Client: How does an antibody cover exposed greasy side chains while also satisfying the charged and polar groups beside them? That is the problem at this site on a VRR-NUC domain-containing protein from Pseudomonadota.

The target is: MLEKEIEKYLCDQIKKVGGTCEKFTSPNRRSVPDRLITLPFQPIFFVECKAPKKKPTEAQERDHQRRREMGVHVYVIDSKESVDTLLLYRLPVEGDYAH

My starting Fv is: VH: QVQLVQSGAEVKKPGASVKVSCKASGYTYTDDAISWVRQAPGQGLEWMGVIDSDGNTDYAQKLQGRVTMTTDTSTSTAYMELRSLRSDDTAVYYCARYLLNAFDVWGQGTTVTVSS VL: DIQMTQSPSSLSASVGDRVTITCRASEDIGEVLSWYQQKPGKAPKLLIYAADERFTGVPSRFSGSGSGTDFTLTISSLQPEDFATYYCQQGKDGFTFGQGTKLEIK

Folding the sequences together gives this model.
């Protein structure tokens, strides 16, 4: 399964539940998360989509961790199952919800 | 193991107020909204309103002006206060976690009885 | 104000029967519709969200379908524990429940 297929599944599921799934880019940074997610009555969050068994690069990891340290939610998904888990269970990613 | 535990039953007279608490365990309030739903005896479910983790609220129109919802994030507790009680406010009051435009975790319910 | 109308209001059926409950929205709600089961004296339980997505732990005999204004909950083979009241709920604009459908043992 390609990264773009997982990203499409994420956005389709978000749309089905009344949310938005916008491509995120930054003119000054290249390793930013792929998607900005809005759901009614919930804080915005970012999602980094990866192909199965792939991890964020070191540059991406630094970017995501910096955002998490400021209280911003950044999730990493690599499968349809991880999308479902994120949406249904709001599972934390590597210590970024310890508060 | 997300749980919502509500305060105990209340008996009130018309014109009084009631405040029901809803304590969450197994997650933090910083991310989640709590909705309140009531059910009069023998009747269906009626949505009352929602409060998000930032304290923003949206109330059902028929209750606007009589209901106040608040949160205390330090204790992971949501509150619903209904004022100027009438006998037709007799109901079981539920808190429920908002998730994906649905309510996935429900409190056990709090019976509020309004009688003379 | 989106009104939700369920049909039927009550229904008698036997264990093993296939049951269909419908819900109609007064305006287009896309797929933002949920189904709940409630037993006497207990809080509702979420069965289906987003019209057709089965919530975790819900038996596969429960299924949902529909979009727009017309929605269906189907129980493919009734079990003794399925006798309860069922509610639909729209989440497009505010939150409105249908009036409920009581499913009773025949």
């Amino acid at each position: 399964m390609l990264e773009k297929e997982i990203e499409k599944y994420l956005c389709d599921q978000i749309k089905k539940v009344g949310g938005t799934c916008e491509k995120f880019t930054s003119p000054n940074r290249r390793s930013v998360p792929d998607r900005l997610i809005t759901l009614p009555f919930q804080p915005i969050f970012f999602v980094e989509c990866k192909a199965p068994k792939k991890k964020p690069t070191e540059a991406q990891e630094r970017d995501h961790q910096r955002r998490r340290e400021m209280g911003v939610h950044v999730y990493v998904i690599d499968s349809k199952e991880s999308v479902d888990t994120l949406l249904l269970y709001r599972l934390p990613v590597e210590g970024d919800y310890a508060h | 193991q997300v749980q919502l535990v509500q305060s105990g039953a209340e008996v009130k007279k018309p014109g009084a107020s009631v405040k029901v608490s809803c304590k969450a365990s197994g997650y933090t309030y910083t991310d989640d909204a709590i909705s309140w739903v009531r059910q009069a005896p023998g009747q269906g479910l009626e949505w009352m309103g929602v409060i998000d983790s930032d304290g923003n609220t949206d109330y059902a129109q028929k209750l606007q002006g009589r209901v106040t919802m608040t949160t205390d994030t330090s204790t992971s507790t949501a509150y619903m206060e209904l004022r100027s009680l009438r006998s037709d406010d007799t109901a079981v009051y539920y808190c429920a976690r908002y998730l994906l435009n649905a309510f996935d975790v429900w409190g056990q319910g709090t019976t509020v009885t309004v009688s003379s | 104000d989106i009104q939700m109308t369920q049909s039927p209001s009550s229904l008698s059926a036997s264990v093993g029967d296939r049951v269909t409950i419908t819900c109609r929205a007064s305006e287009d709600i896309g797929e933002v519709l949920s189904w709940y089961q409630q037993k006497p004296g207990k809080a509702p339980k979420l069965l289906i969200y987003a019209a057709d997505e089965r919530f975790t732990g819900v038996p596969s005999r429960f299924s949902g379908s529909g979009s727009g204004t017309d929605f269906t909950l189907t129980i493919s083979s009734l079990q003794p524990e399925d006798f309860a009241t069922y509610y639909c709920q729209q989440g497009k604009d505010g939150f409105t429940f249908g009036q409920g459908t009581k499913l009773e043992i025949k």

Consultant: Every structure and outcome here is a computed prediction, untested by experiment. Binder residues carry HC or LC for heavy or light chain, unprefixed residues are the target's, and numbering is sequential along each chain.

Client: What happens to binding with HC p.Tyr98Arg and LC p.Tyr49Arg?

Consultant: It is predicted to deteriorate, so the start remains the current lead. HC Tyr98 rests against the target's Pro40 and Phe41, and LC Tyr49 against Val17 and Leu88. With both arginines, no reliable pose emerges. These nonpolar patches probably accommodate charge poorly, though neither swap is isolated.

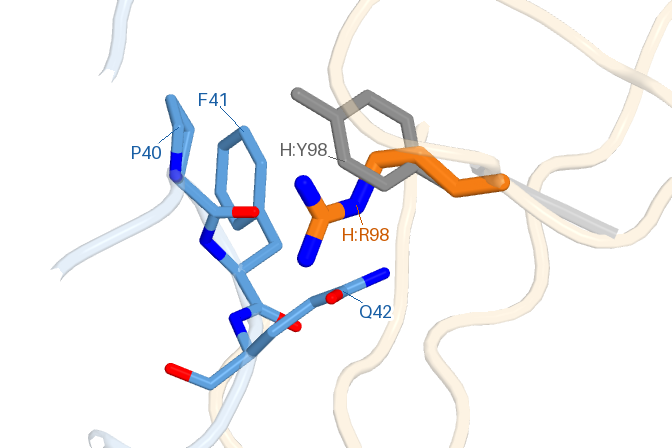
HC p.Tyr98Arg is overlaid on the earlier pose, with the old side chain gray, the new one orange and target Pro40, Phe41 and Gln42 blue. Throughout, dashed lines are the polar contacts of just the one model drawn; only those that persist from model to model count as bonds in the text.

Client: HC p.Ser53Tyr with LC p.Val32Ile: good idea or bad?

Consultant: Good idea; predicted affinity rises, and both swaps carry forward. HC Ser53 has no stable contact, whereas the tyrosine reaches from CDR-H2 to Gln42 and Pro43. LC position 32 only grazes Lys16 and Gly18 either way. The ring's added surface may explain the gain, but the pose also moves.

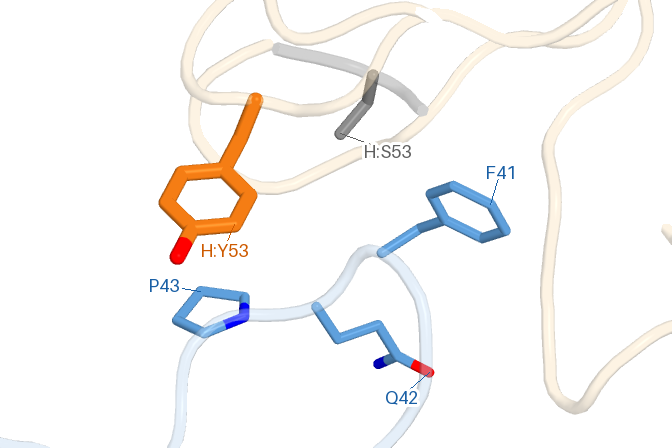
HC p.Ser53Tyr is shown with target Phe41, Gln42 and Pro43.

Client: Should I worry that HC p.Asp31Tyr, HC p.Asp54Arg and HC p.Tyr98Phe might wreck binding?

Consultant: No, they are expected to enhance it, and all join the current lead. HC Tyr31 keeps the Pro43 contact and backbone hydrogen bond to Arg90, and adds packing against His73. HC Phe98 still covers Pro40 and Phe41, suggesting the hydroxyl is dispensable, while HC position 54 stays unengaged. The extra aromatic contact plausibly helps, but credit belongs to the set.

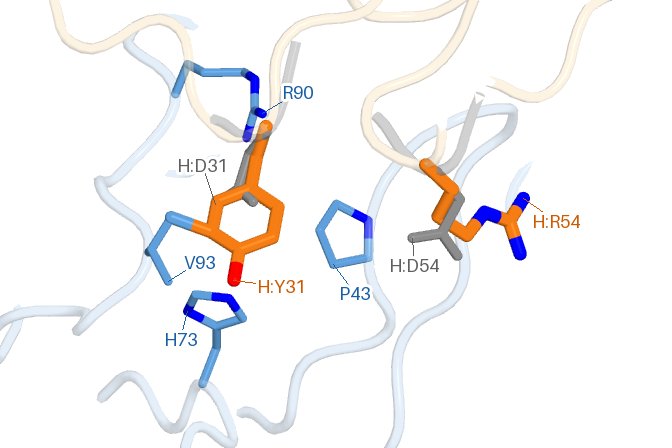
HC p.Asp31Tyr and HC p.Asp54Arg appear with target Pro43, His73, Arg90 and Val93.

Client: Explain what HC p.Tyr31Leu, HC p.Phe98Asp and HC p.Leu99Ile do.

Consultant: They greatly impair predicted binding and are dropped. HC Leu31 lets go of Pro43, His73 and Arg90. HC Asp98 merely brushes Phe41 and Gln42, and HC Ile99 exchanges packing against Leu88 and Arg90 for glancing contacts. New contacts elsewhere with Phe41 and Leu39 don't compensate. Replacing a ring with a carboxylate beside nonpolar surface is probably costly.

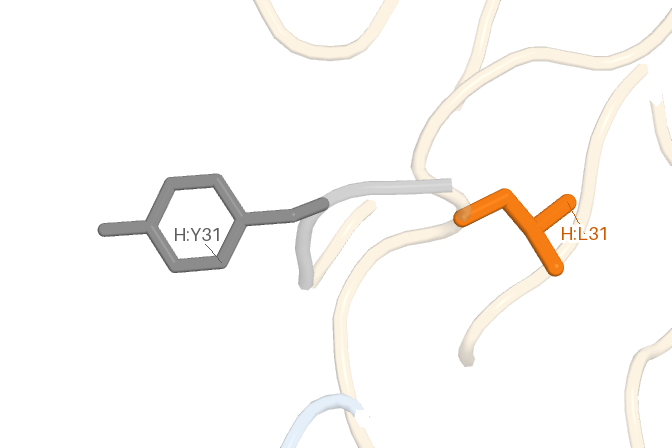
HC p.Tyr31Leu is shown with the old binder overlaid on the new pose and no target residue close enough to draw.

Client: Is the binder worse than the current lead after HC p.Tyr53Phe, HC p.Leu100Phe and LC p.Glu53Arg?

Consultant: Yes, it is modelled as far worse, so none stays. HC Phe53 keeps Pro43 but loses Gln42. HC Phe100 adds Leu39 to Val17 and Leu87, and LC Arg53 trades a salt bridge with Lys16 for one with Asp84. Elsewhere, HC Tyr31 loses His73 and LC Phe95 loses Phe41, so the larger side chains may disturb the wider fit.

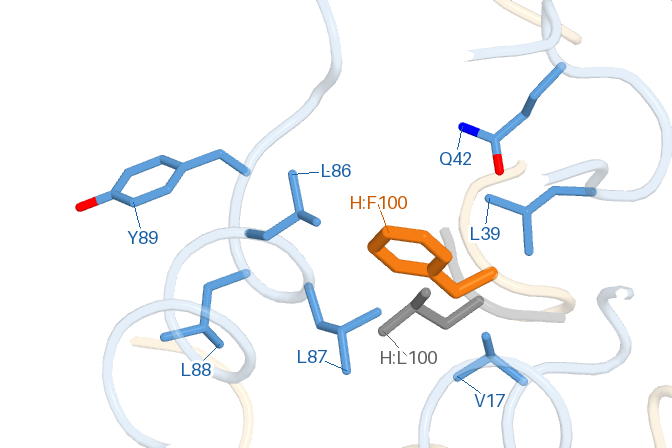
HC p.Leu100Phe is shown with target residues including Val17, Leu39 and Leu87.

Client: Characterise the outcome of HC p.Leu99Gly with LC p.Tyr49Leu.

Consultant: Severely impaired binding is predicted, and the current lead stands. HC Gly99 gives up packing against Leu88 and Arg90, while LC Leu49, a framework residue, holds Leu88 but loses Val17. HC Asp104 gains a salt bridge to Arg90, but lost nonpolar coverage and a more flexible CDR-H3 probably outweigh it.

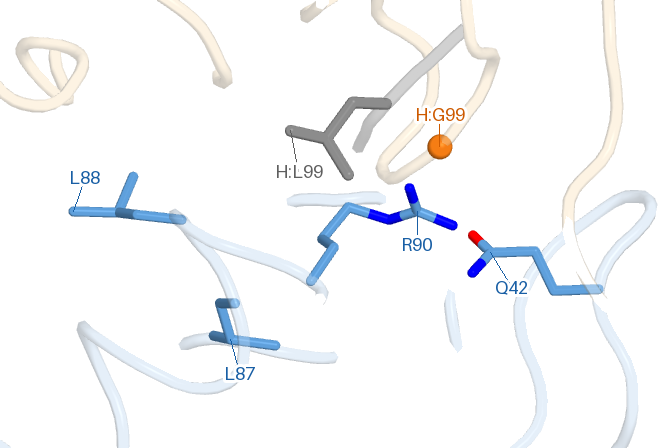
HC p.Leu99Gly appears with target Gln42, Leu87, Leu88 and Arg90.

Client: What happens when the binder carries HC p.Asp32Ile and HC p.Leu100Tyr?

Consultant: Predicted binding deteriorates sharply, and neither is kept. In the current lead, HC Asp32 pairs with Arg90 and HC Leu100 nestles against Val17 and Leu87. The variant cannot be placed confidently, so crowding by the tyrosine is only a possibility.

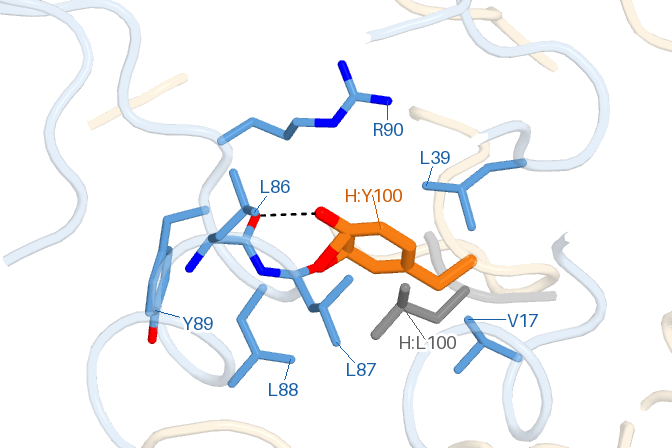
HC p.Leu100Tyr is drawn with target residues including Val17, Leu39 and Leu87.

Client: Is HC p.Leu100Gly with LC p.Asp52Gln a good idea or a bad one?

Consultant: Bad idea; computed binding drops steeply, and both are discarded. HC Gly100 loses Leu87 and scarcely reaches Val17, while LC Gln52 loses the salt bridge to Lys16. LC Glu31 also leaves that lysine. Hydrophobic packing and charge pairing disappear together, and either could account for the fall.

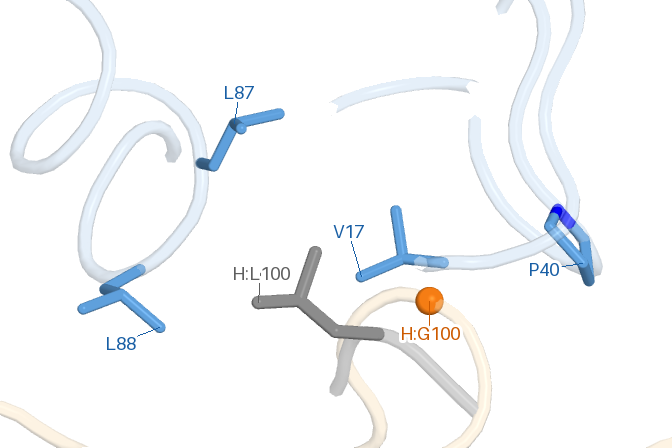
HC p.Leu100Gly is shown with target Val17, Pro40, Leu87 and Leu88.

Client: I'm worried about HC p.Asp32Asn with HC p.Tyr53Ile. Should I be?

Consultant: Yes, binding is predicted to worsen, so the current lead stays. Neutral HC Asn32 loses the Arg90 salt bridge, and HC Ile53 touches Pro43 without Gln42. HC Tyr31 also slips off Pro43. Both replacements for HC Tyr53 so far lose Gln42, suggesting tyrosine spans this loop better, though its contribution isn't isolated.

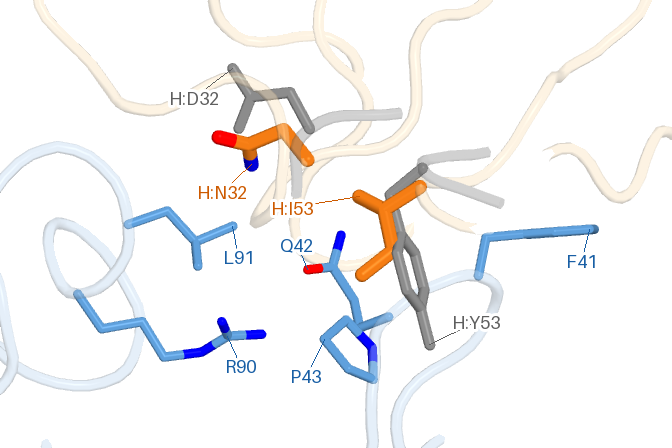
HC p.Tyr53Ile and HC p.Asp32Asn appear with target residues including Gln42, Pro43 and Arg90.

Client: Explain the effect of HC p.Tyr31Leu with HC p.Val50Ser.

Consultant: The pair strongly impairs modelled binding and is left behind. HC Leu31 retains Pro43 but loses His73 and the backbone bond to Arg90. HC Ser50 no longer reaches Phe41 as valine does. Both smaller side chains probably leave useful surface uncovered.

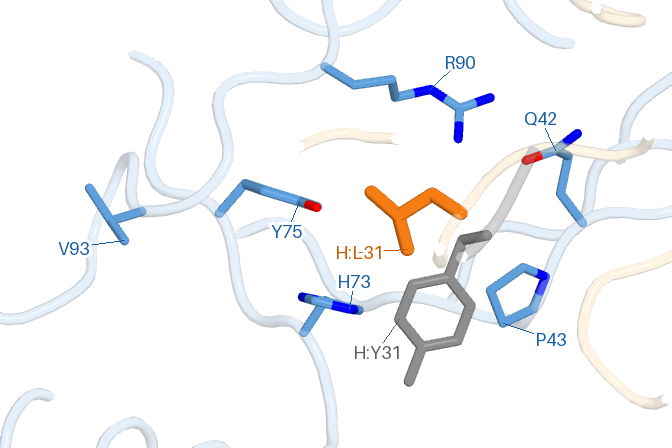
HC p.Tyr31Leu is drawn with target residues including Pro43, His73 and Arg90.

Client: Do HC p.Ala33Asp, LC p.Tyr49Arg and LC p.Asp52Gln make a worse binder than the current lead?

Consultant: Yes, far worse by prediction, and none is retained. No dependable pose emerges, so I can only infer from the old contacts. The swaps put an acid near Phe41, replace the ring against Val17 and Leu88 with a charge, and neutralise a partner of Lys16.

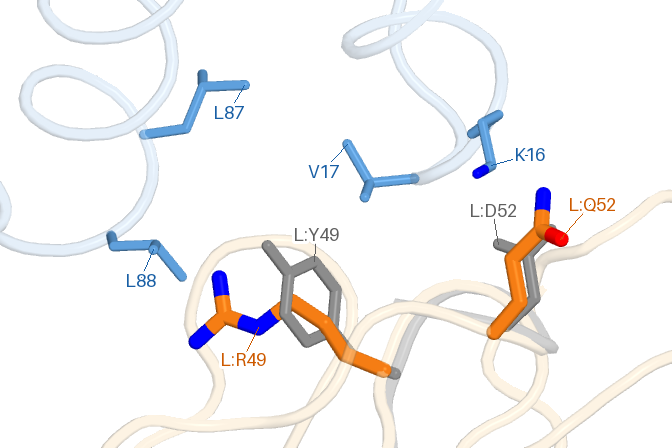
LC p.Tyr49Arg and LC p.Asp52Gln are overlaid on the earlier pose with target Lys16, Val17, Leu87 and Leu88.

Client: How would you characterise HC p.Tyr53Phe with LC p.Ala50Arg?

Consultant: Heavily impaired binding is expected, leaving the current lead in place. Beforehand, HC Tyr53 covers Gln42 and Pro43, and little LC Ala50 sits against Lys16; afterwards, the pose is uncertain. Arginine could crowd and repel that lysine, although the missing hydroxyl may matter too.

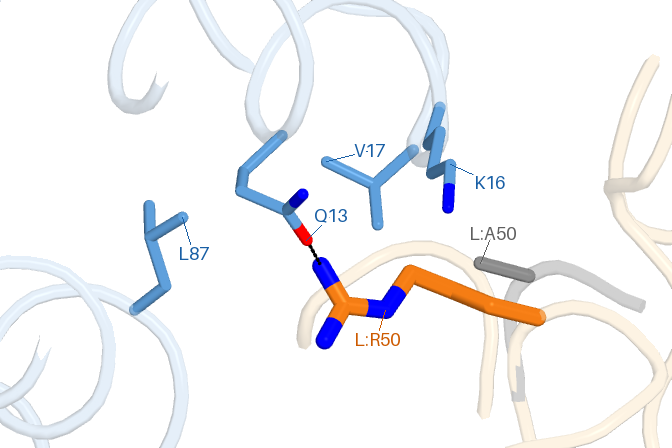
LC p.Ala50Arg appears with target Gln13, Lys16, Val17 and Leu87.

Client: What happens to binding with HC p.Asn101Ser?

Consultant: It is predicted to improve, making this the current lead, and here one swap earns the credit. Serine keeps asparagine's hydrogen bond to the Val17 backbone. LC Ile32 gains Val17 and HC Asp58 gains Phe41, so the shorter side chain may allow closer seating. HC Asp32 and HC Leu99 both lose Arg90, which suggests that even the salt bridge there is dispensable.

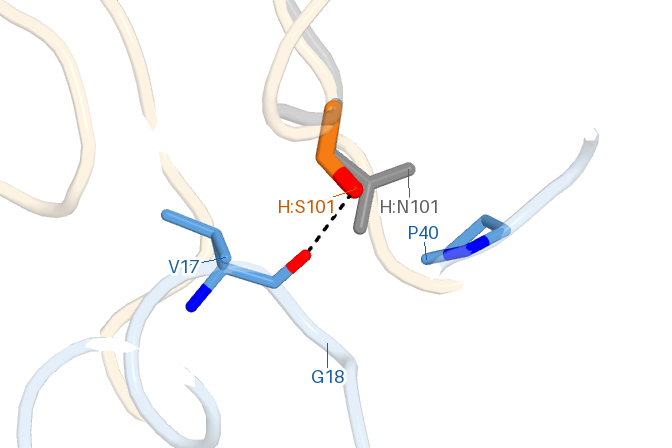
HC p.Asn101Ser is shown with target Val17, Gly18 and Pro40.

Client: HC p.Thr30Ile plus LC p.Ile32Glu: good or bad for binding?

Consultant: Bad; predicted binding falls a long way, and neither carries forward. HC position 30 has no lasting contact in either form. LC Glu32 keeps Val17 but loses Gly18, and HC Asp58 leaves Phe41. A likely cost is stripping water from a carboxylate against a nonpolar patch.

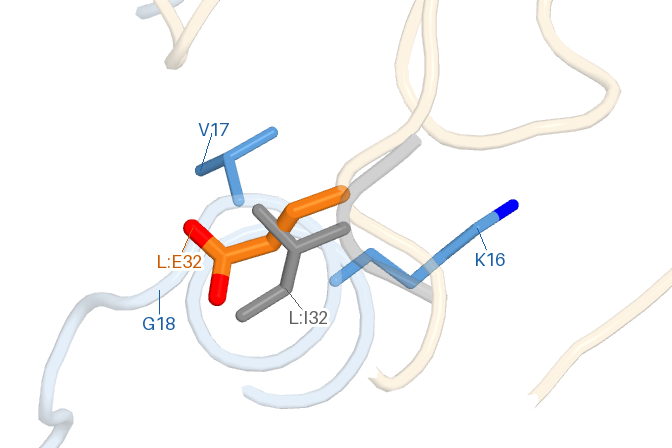
LC p.Ile32Glu is drawn with target Lys16, Val17 and Gly18.

Client: Should I fear for binding with HC p.Thr30Lys and LC p.Glu53Thr?

Consultant: No, predicted binding stays about level, and the current lead is unchanged. HC Lys30 finds no partner. LC Thr53 gives up the Gln13 hydrogen bond and Lys16 salt bridge, while HC Tyr29 gains Arg90 and HC Tyr31 gains a backbone bond to Gln42. Either the lost bonds contribute little or the gains offset them.

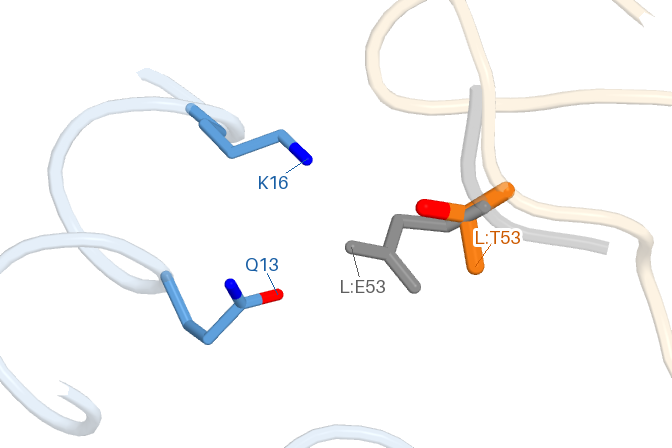
LC p.Glu53Thr appears with target Gln13 and Lys16.

Client: Explain what HC p.Tyr29Phe, HC p.Tyr31Asp and HC p.Ser101Arg do.

Consultant: This step greatly impairs computed binding and is rejected. HC position 29 has no firm contact before or after. HC Asp31 trades Pro43 packing for a hydrogen bond to His73. HC Arg101 keeps the Val17 backbone bond and reaches Pro40, but the binder shifts, and HC Phe98 loses Pro40 as LC contacts with Lys16 and Gly18 lapse. Arginine's bulk may displace its neighbours.

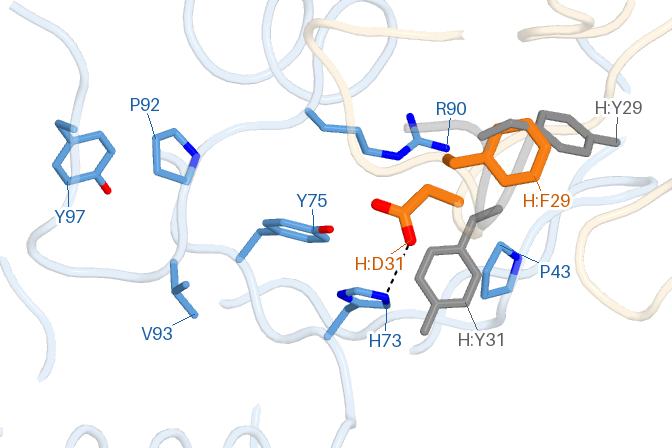
HC p.Tyr31Asp and HC p.Tyr29Phe are shown with target residues including Pro43, His73 and Arg90.

Client: Is the binder worse than the current lead after HC p.Val50Thr and LC p.Phe95Tyr?

Consultant: No, it is predicted to bind better, and both are kept. Each still touches Phe41; threonine, unlike serine, preserves valine's branched shape. Elsewhere, HC Tyr31 gains Val93 and hydrogen bonds to His73 and, through the backbone, Gln42, while HC Leu99 loses Leu88 and LC Ile32 loses Val17. The local contacts don't explain the gain, and this step doesn't separate the swaps.

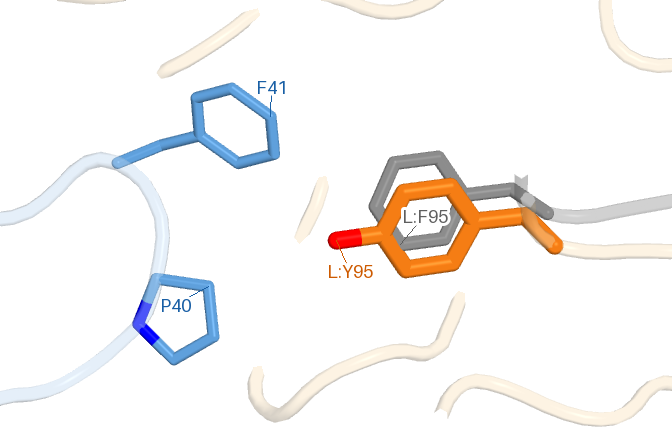
LC p.Phe95Tyr is drawn with target Pro40 and Phe41.

Client: Which design is best overall?

Consultant: That one, with a confidently modelled interface and far better predicted binding than the start. Its HC carries p.Asp31Tyr, p.Val50Thr, p.Ser53Tyr, p.Asp54Arg, p.Tyr98Phe and p.Asn101Ser, and its LC carries p.Val32Ile and p.Phe95Tyr.

Its sequences are: VH: QVQLVQSGAEVKKPGASVKVSCKASGYTYTYDAISWVRQAPGQGLEWMGTIDYRGNTDYAQKLQGRVTMTTDTSTSTAYMELRSLRSDDTAVYYCARFLLSAFDVWGQGTTVTVSS VL: DIQMTQSPSSLSASVGDRVTITCRASEDIGEILSWYQQKPGKAPKLLIYAADERFTGVPSRFSGSGSGTDFTLTISSLQPEDFATYYCQQGKDGYTFGQGTKLEIK

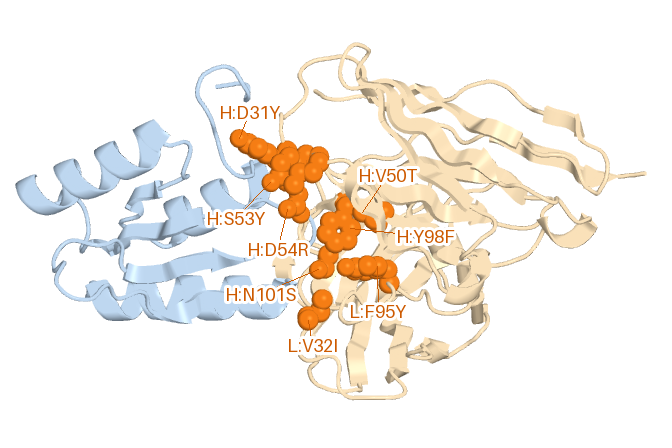
The final complex shows the target in pale blue, the binder in pale orange and side chains that differ from the start as orange spheres.

Client: So what does this target want from a binder?

Consultant: The predictions favor covering two nonpolar patches. Around Pro40 and Phe41, that means rings at HC 98 and LC 95, a small residue at HC 33 and a branched one at HC 50. Around Val17, Leu87 and Leu88, it means HC Leu100 and LC Tyr49, with LC Ile32 nearby and compact HC Ser101 bonding to the Val17 backbone. Tyrosines at HC 31 and HC 53 extend the interface across Gln42, Pro43 and His73. Lys16 appears to suit an acid at LC 52 and a small neighbour at LC 50, while the acid at LC 53 seems optional.

They disfavor new charges against those patches, glycine at HC 99 or HC 100, rings at HC 100 and arginine beside Lys16. Only the serine at HC 101 is isolated, so the other preferences are inferred from grouped swaps.